# Redesigning a nanobody against a Microbacterium NAD-binding protein

The target was an NAD-binding protein from Microbacterium, or possibly one domain of it.

Target sequence: MEGLGPVLDALAAPGGVEVIGTDPADAQTVKLLSNLLWFGQVIAVTEALLLGRAMGLEPATLRALLATRAGSSVVLERDYEAVLRGDYMASFSLDRVIEQLATASALATELHVPFELSTLVEKTHRAAREAFGPIAGELLAARLLEERDGRALRA

Starting nanobody, numbered sequentially along the chain: QVQLQESGGGLVQAGGSLRLSCAASGTISNILATGWYRQAPGKEREFVATIFRSGSTYYADSVKGRFTISRDNAKNTVYLQMNSLKPEDTAVYYCAVLYIYSFTFDYWGQGTQVTVSS

In silico complex, binder last:
């Protein structure tokens, strides 16, 4: 099934489709690590917006300004608007989030990779699972942080 | 640092009601959320309901519409009103608190038994 991949990549676009290896384990690894970043970025973006609001900035305005800056991410640019509408998404359960974070944590331990920040990310999502129960809501860690601050970020 | 005392459990027939109480004393400032959890013999502890300092409430699907969590701030007490009880609700019920800056529910009561006969 590799016959058309290189041809299609050559024809796809300037700037390119990045070809990651043909081993399915490599694709699963990239997916796990991409989700790890996503789960951590939810928390980081939430903290930045909560801090900015405490300093007098309106959260939706701040998100839009940050989306064009060096610290931007797909979470900040695209996905975080849901929180600003009071929507914590529902396509992905908190148990699935925790399972992936635990898998990443176990790998980091086995391979002796420093993982302190991501350990705090896992703890935060676990606290959300304990506080809200085993429901769908991949953005519910943001809801937990909003509760800690005392007011939701939504307008 | 906080002490939690559950009460209100007992034996009740299916279809009946009970109200559980979780009285908090000691260090009660900065509690973010108080939750109810239950554990049946041979099963893992499971989430039942949570009430946040903001007043927001969340429920397990298995109890929605039948159970109501509420709080009396003057008494520092959280209640779980359990209606339309089923034999499957039989368990030890625990309350637990989450402090604002904690990542875990570290403070738990000793539990109160609820037994629902068929």

All structures and binding outcomes described here were computed, and none was measured.

## 1. F52N and Y58I

The F52N/Y58I variant was dropped, as it was predicted to bind far worse than the starting nanobody, the first incumbent. Both replacements lay in CDR2. F52 had rested against target A131, F132, L144 and E147, while Y58 had touched target F132 and hydrogen-bonded to R143. The variant could not be placed reliably on the target, so its contacts were unknown. Losing both rings probably left a largely hydrophobic patch uncovered, although the damage could not be assigned to either replacement.

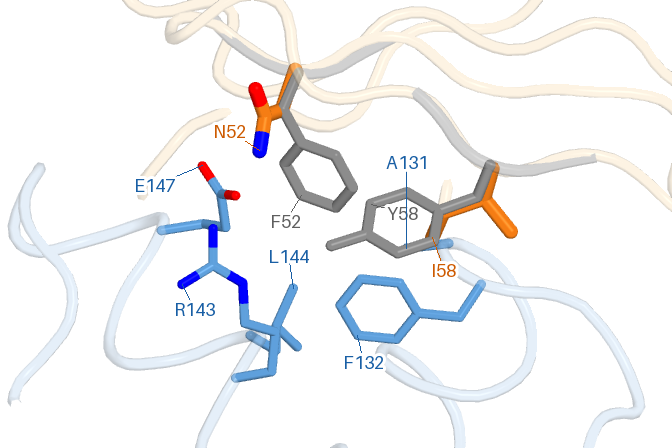
F52N and Y58I laid onto the earlier pose near target A131, F132, R143, L144 and E147, with old side chains gray, new ones orange and target residues blue. The close-ups each come from a single predicted structure, whose polar contacts are dashed; the text counts only contacts that most of the models share.

## 2. I100R and F103Y

With I100R and F103Y, predicted affinity was higher than the incumbent's. Both positions belonged to CDR3. R100 kept the isoleucine's packing and main-chain hydrogen bond with target R148, and added a hydrogen bond to that residue's backbone. Y103 lay against target L120, K123 and T124, just as phenylalanine had. Tyrosine preserves the ring while adding a hydroxyl, which may suit such a partly polar surface. Either change could have supplied the gain, and both were carried forward in the new incumbent.

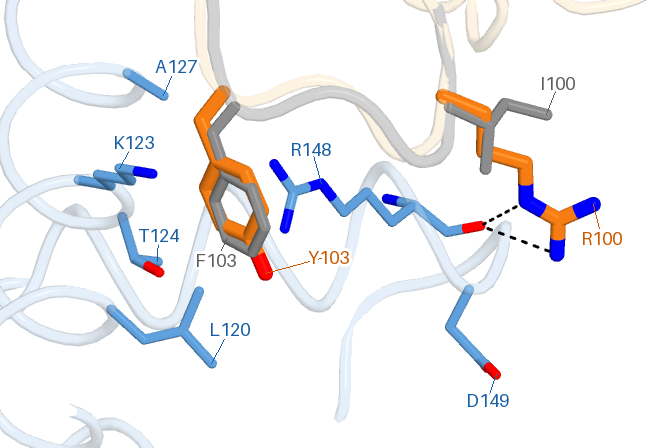
I100R and F103Y beside target L120, K123, T124 and R148.

## 3. F52S and Y99D

Modelled binding of the F52S/Y99D variant was severely impaired, and the incumbent stayed. No dependable complex emerged. Y99, in CDR3, had made no consistent target contact, whereas F52 had covered target A131, F132 and L144 and reached E147. A small polar serine can replace little of that surface, making it the likelier cause, though aspartate at 99 might also have disturbed the loop.

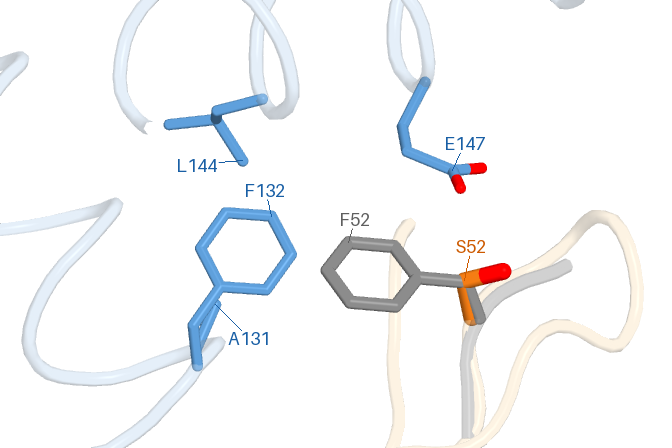
F52S superimposed on the earlier pose, with target A131, F132, L144 and E147.

## 4. Y58W

Y58W gave a better predicted binder. In CDR2, the tyrosine had touched target F132 and formed a hydrogen bond with R143. Tryptophan gave up that bond but lay against F132, I135, L140 and R143. Nearby, binder S56 lost its hydrogen bond to target E147.

Because this replacement came alone, the gain could be credited to it. The larger indole apparently covered enough additional hydrophobic surface to outweigh the lost polar interactions. The variant became the incumbent.

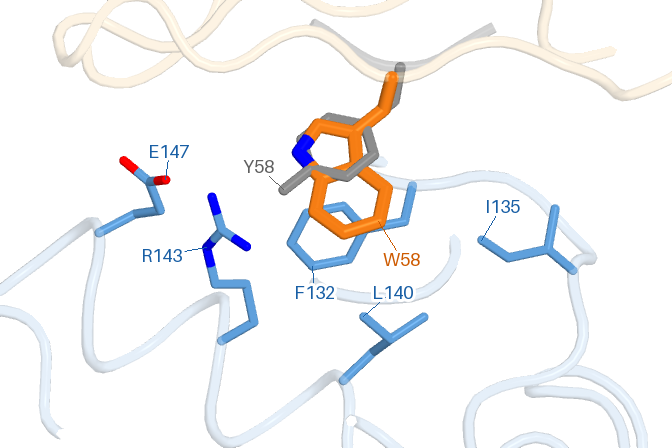
Y58W among target F132, I135, L140 and R143.

## 5. I28T

The I28T variant's computed affinity was essentially maintained, and the replacement was not adopted. Neither isoleucine nor threonine at this CDR1 position made lasting contact with the target, which probably explained the tolerance. Elsewhere, binder R100 gained a hydrogen bond to the backbone of target D149, without an evident net benefit.

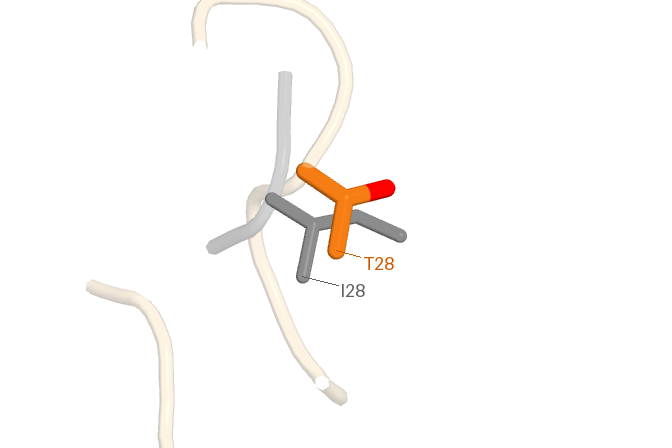
I28T, with no target residue close enough to be drawn.

## 6. W58Y and L98Y

The W58Y/L98Y variant was discarded, with much weaker binding predicted. Back as tyrosine, position 58 still touched target F132 and I135 but no longer reached L140 or R143. In CDR3, L98 had only grazed target L144, while Y98 hydrogen-bonded to the backbone of A127 and leaned on E130 and A131. Binder Y103 meanwhile lost touch with target T124.

The reversal at 58 undid a known gain, and the bulkier Y98 may also have shifted CDR3. Its new contacts were not enough to rescue the pair.

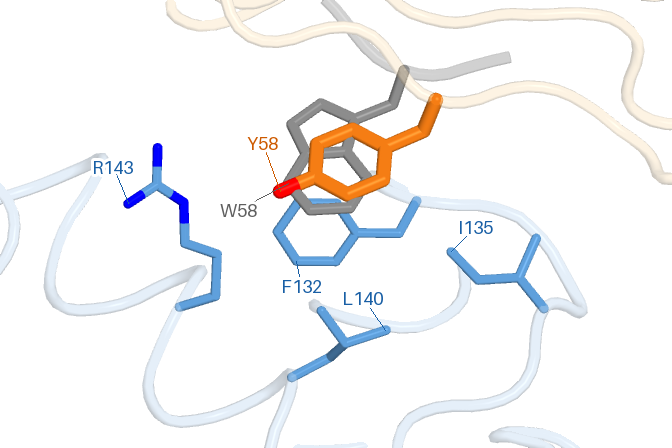
W58Y next to target F132, I135, L140 and R143.

## 7. F52V and Y103P

For F52V with Y103P, expected affinity was far below the incumbent's, and neither was kept. The modelling yielded no trustworthy binding orientation. Valine is hydrophobic but probably too short to span target A131, F132, L144 and E147 as F52 had. Proline removed the aromatic ring facing target L120, K123 and T124, and would also restrict the CDR3 backbone. Either could have been enough to unsettle the complex.

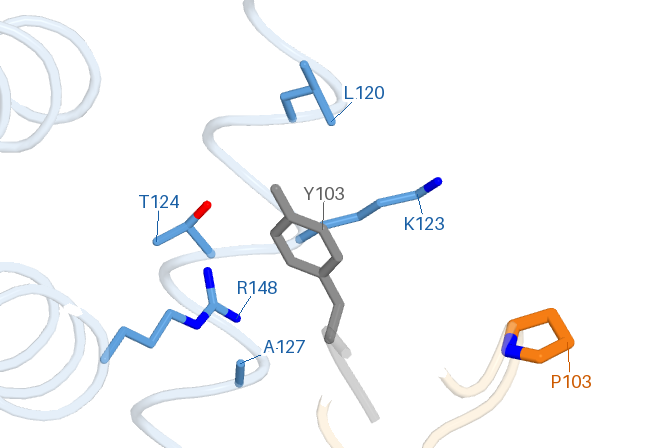
Y103P laid onto the earlier pose, facing target L120, K123 and T124.

## 8. F52N and F105K

Predicted binding was heavily impaired in the F52N/F105K variant, leaving the incumbent in place. Its position on the target was again uncertain. In CDR3, F105 had sat against target E130 and A131. A lysine there might in principle pair with the glutamate, but no reliable structure supported that idea. The simplest reading was that losing F52 had hurt again, with the lysine's own effect unresolved.

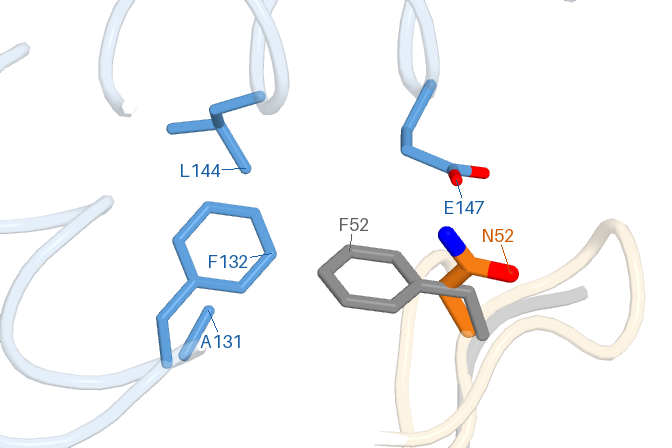
F52N overlaid on the earlier pose beside target A131, F132, L144 and E147.

## 9. S54N and R100Y

S54N with R100Y made a much worse predicted binder and was set aside. In CDR2, N54 retained the serine's hydrogen bond to target E147, but neighboring binder S56 switched its bond from target R143 to E147. Y100 still touched target R148, yet lost the hydrogen bonds made by the arginine, including the one from its own main chain. Looser anchoring of CDR3 and a rearranged CDR2 were both plausible causes.

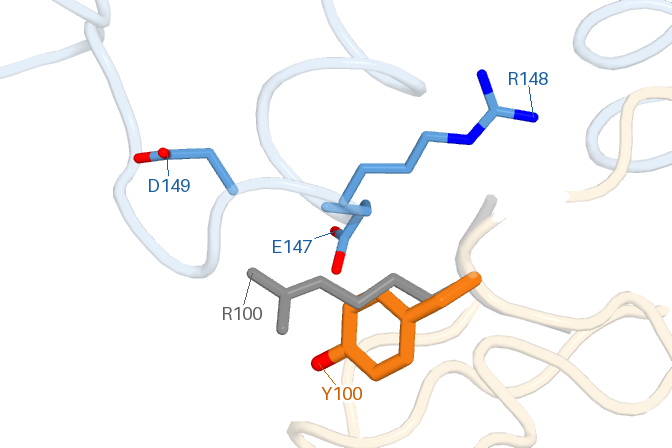
R100Y near target E147, R148 and D149.

## 10. L32E and S54N

The L32E/S54N variant's modelled affinity decreased sharply, so the incumbent remained. L32, in CDR1, had nestled against target E147 and R148. Glutamate kept contact with R148 and formed a salt bridge to it, but lost contact with E147. N54 again bonded to E147, and binder S56 again moved there from target R143.

A salt bridge must repay the cost of stripping water from its charges, and this one also brought an acid near E147. However, S54N had now appeared in two poor designs, so the glutamate was not necessarily responsible.

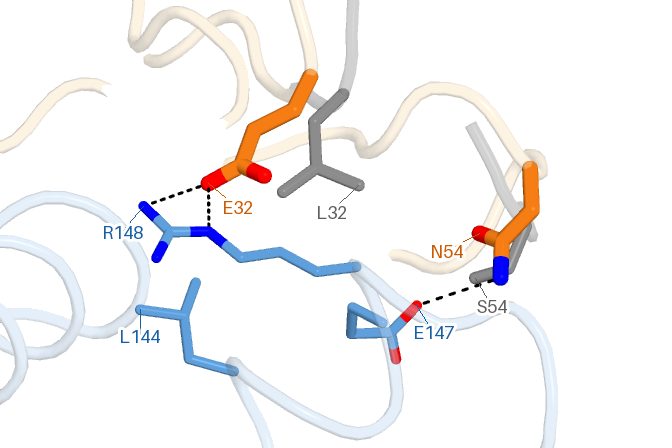
L32E and S54N alongside target L144, E147 and R148.

## 11. T50N and F105R

The T50N/F105R variant brought no clear predicted gain or loss and was not carried forward. In CDR2, N50 preserved the threonine's hydrogen bond to the backbone of target A131 and also pressed against that residue. R105 exchanged the phenylalanine's packing on target E130 and A131 for a hydrogen bond to the E130 backbone. Binder framework residue Y37 gained a hydrogen bond to E130 as well. These additions may have offset the lost ring, suggesting that this region could accept polar side chains.

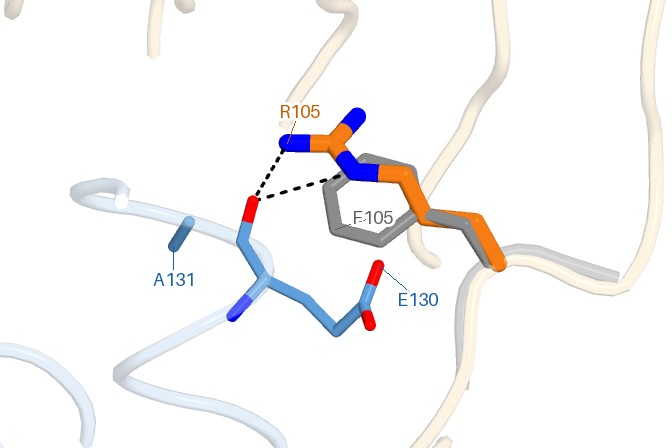
F105R beside target E130 and A131.

## 12. S56N and Y103S

With S56N and Y103S, computed affinity was lower than the incumbent's, and the pair was rejected. N56 hydrogen-bonded to target E147 instead of the serine's partner, R143. S103 kept contact with target K123 and made a main-chain hydrogen bond with the backbone of A127, but no longer covered L120 or T124. That bond may have been a poor substitute for the ring, although the change at 56 could also have contributed.

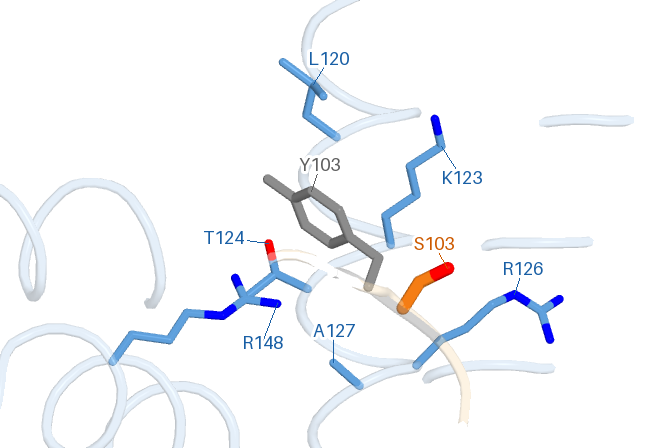
Y103S with target L120, K123, T124 and A127.

## 13. L32Y and F105Y

Binding of the L32Y/F105Y variant was predicted to be impaired, and the incumbent stood. Y32 kept the leucine's contacts with target E147 and R148 and extended to L144. Y105 met target E130 and A131 as phenylalanine had, and binder S56 gained a hydrogen bond to target E147. These contacts did not explain the decline, a reminder that touching more of the target need not mean fitting it better.

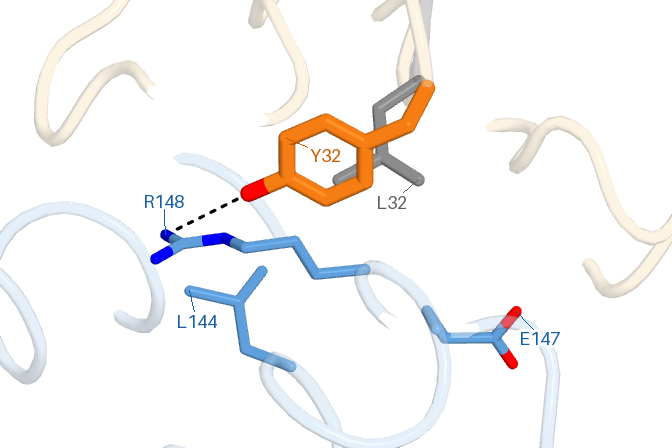
L32Y against target L144, E147 and R148.

## 14. L32V and F52A

L32V with F52A produced a far poorer predicted binder and was not retained. V32 still touched target E147 and R148. A52 reached only E147, leaving the phenylalanine's other partners, A131, F132 and L144, behind. Binder S54 picked up a hydrogen bond to target R143 and a main-chain bond to E147, but these did not compensate. The lost contacts pointed to a gap at position 52 as the more probable cause.

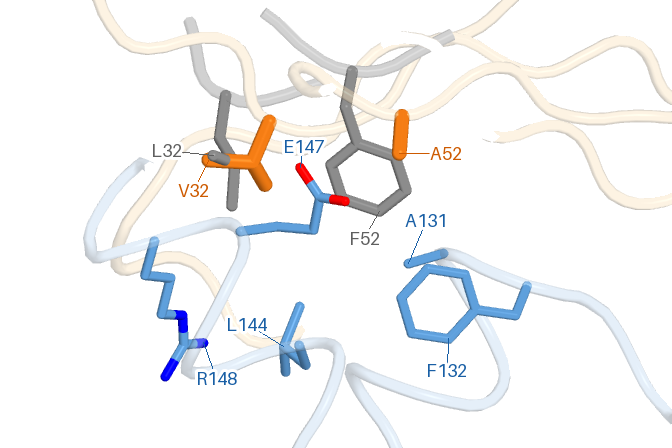
L32V and F52A near target A131, F132, L144, E147 and R148.

## 15. Y103H

The Y103H variant's expected affinity decreased, so tyrosine was kept. Histidine stayed in touch with target K123 but lost L120 and T124. With no accompanying replacement, this design showed that a ring alone was insufficient at 103. The smaller, more polar imidazole apparently could not cover the same stretch of helix, consistent with the contacts lost by serine.

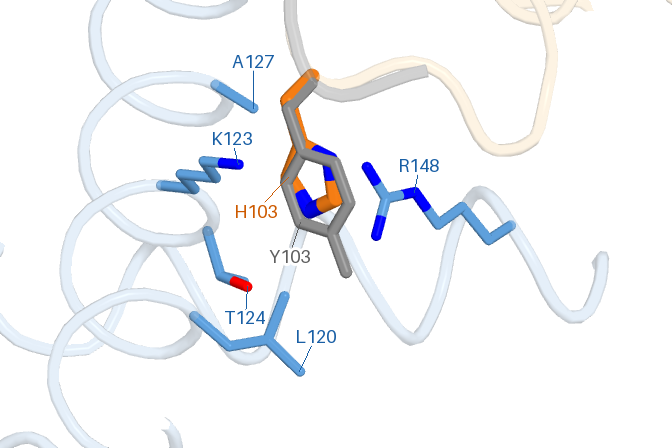
Y103H facing target L120, K123 and T124.

## 16. F52K

The F52K variant was dropped, its predicted binding being far worse. No credible bound arrangement was found. Although lysine might have seemed a match for target E147, the phenylalanine had also faced nonpolar A131, F132 and L144, an unwelcoming setting for a charge. This replacement isolated position 52, and supported the inference that losing its ring had harmed the earlier paired designs.

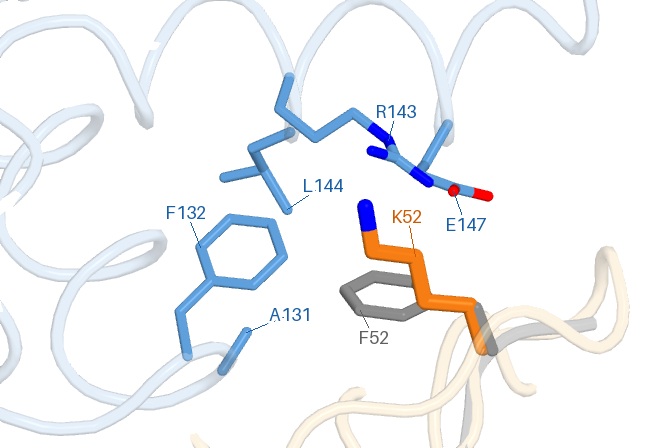
F52K placed on the earlier pose among target A131, F132, R143, L144 and E147.

## 17. A33V and R100I

For A33V with R100I, predicted affinity was higher than the incumbent's. In CDR1, A33 had made no stable target contact, whereas valine reached target A131. Restoring isoleucine at 100 kept the main-chain hydrogen bond to target R148 but gave up the arginine's packing and additional bond.

Valine may have filled a small space beside A131, though the two effects were not separated. The result also showed that arginine at 100 was dispensable in this setting. Both replacements passed into the new incumbent.

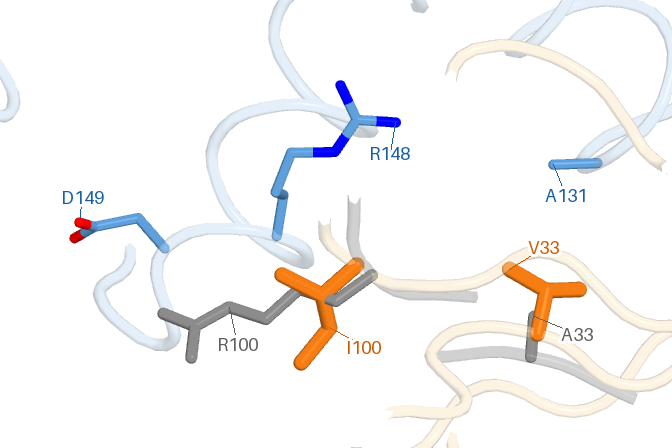
A33V and R100I with target A131, R148 and D149.

## 18. S54I and Y103A

Modelled binding of the S54I/Y103A variant was greatly impaired, and it did not displace the incumbent. I54 touched target E147 but could not keep the serine's side-chain hydrogen bond. In the incumbent, Y103 had contacted target L120, K123, T124 and R148. Alanine retained only K123, adding a backbone-to-backbone bond with A127.

Elsewhere, binder S56 switched from target R143 to E147, binder Y101 came against R148, and binder F105 lost A131. A nonpolar group beside an acid and a missing ring were both likely to be costly.

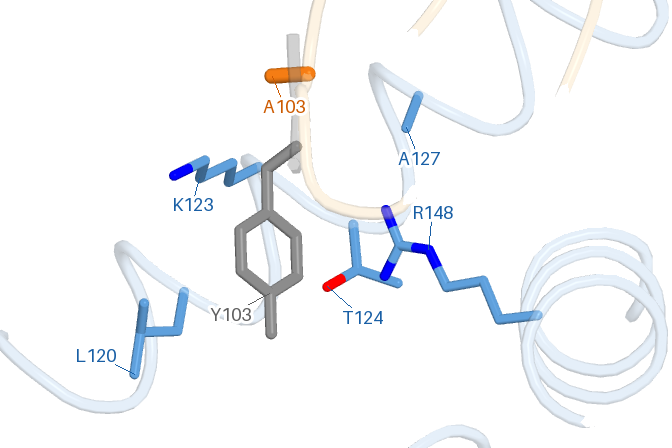
Y103A near target L120, K123, T124, A127 and R148.

## What this target wanted from a binder

The best design overall was design 17, which carried A33V, Y58W and F103Y relative to the start. It had a confidently modelled interface and was predicted to bind far better than the starting nanobody.

Final sequence: QVQLQESGGGLVQAGGSLRLSCAASGTISNILVTGWYRQAPGKEREFVATIFRSGSTWYADSVKGRFTISRDNAKNTVYLQMNSLKPEDTAVYYCAVLYIYSYTFDYWGQGTQVTVSS

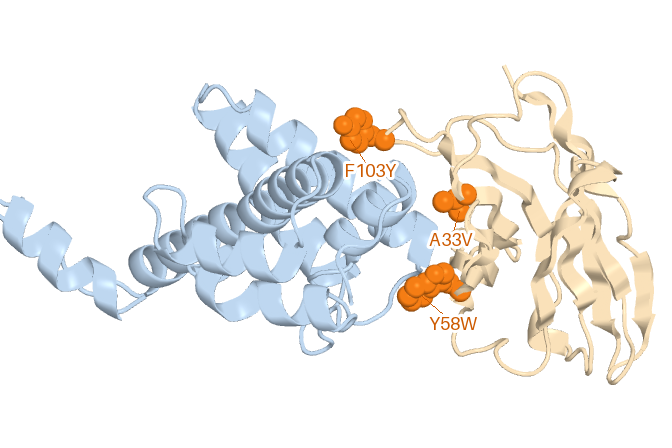
The whole final complex, with the target pale blue, the binder pale orange and side chains that differ from the start shown as orange spheres.

The predictions favored large aromatic side chains at three binder positions: phenylalanine at 52 against target A131, F132 and E147, tryptophan at 58 over F132, I135 and L140, and tyrosine at 103 along L120, K123, T124 and R148. Each was supported by a lone replacement, although tyrosine's advantage over phenylalanine at 103 was never isolated.

Around these, the favored design placed aliphatic L32 against target E147 and R148, and V33 against A131. Small polar S54 and S56 bonded to target E147 and R143, respectively, while the main chain of binder I100 and S102 held R148. Binder Y37 and T50 bonded to the target backbone at E130 and A131, and framework F47 covered target F132, G133 and P134. Binder F105 rested on E130 and A131, though arginine there was tolerated together with asparagine at 50.

The predictions argued most strongly against replacing F52, and also against smaller side chains at 58 or 103. Changes at 32 and 54 and tyrosine at 98 or 100 fared badly too, but were tested only in pairs. Overall, the models favored covering the target's hydrophobic patches, and a new hydrogen bond or salt bridge seldom made up for lost packing.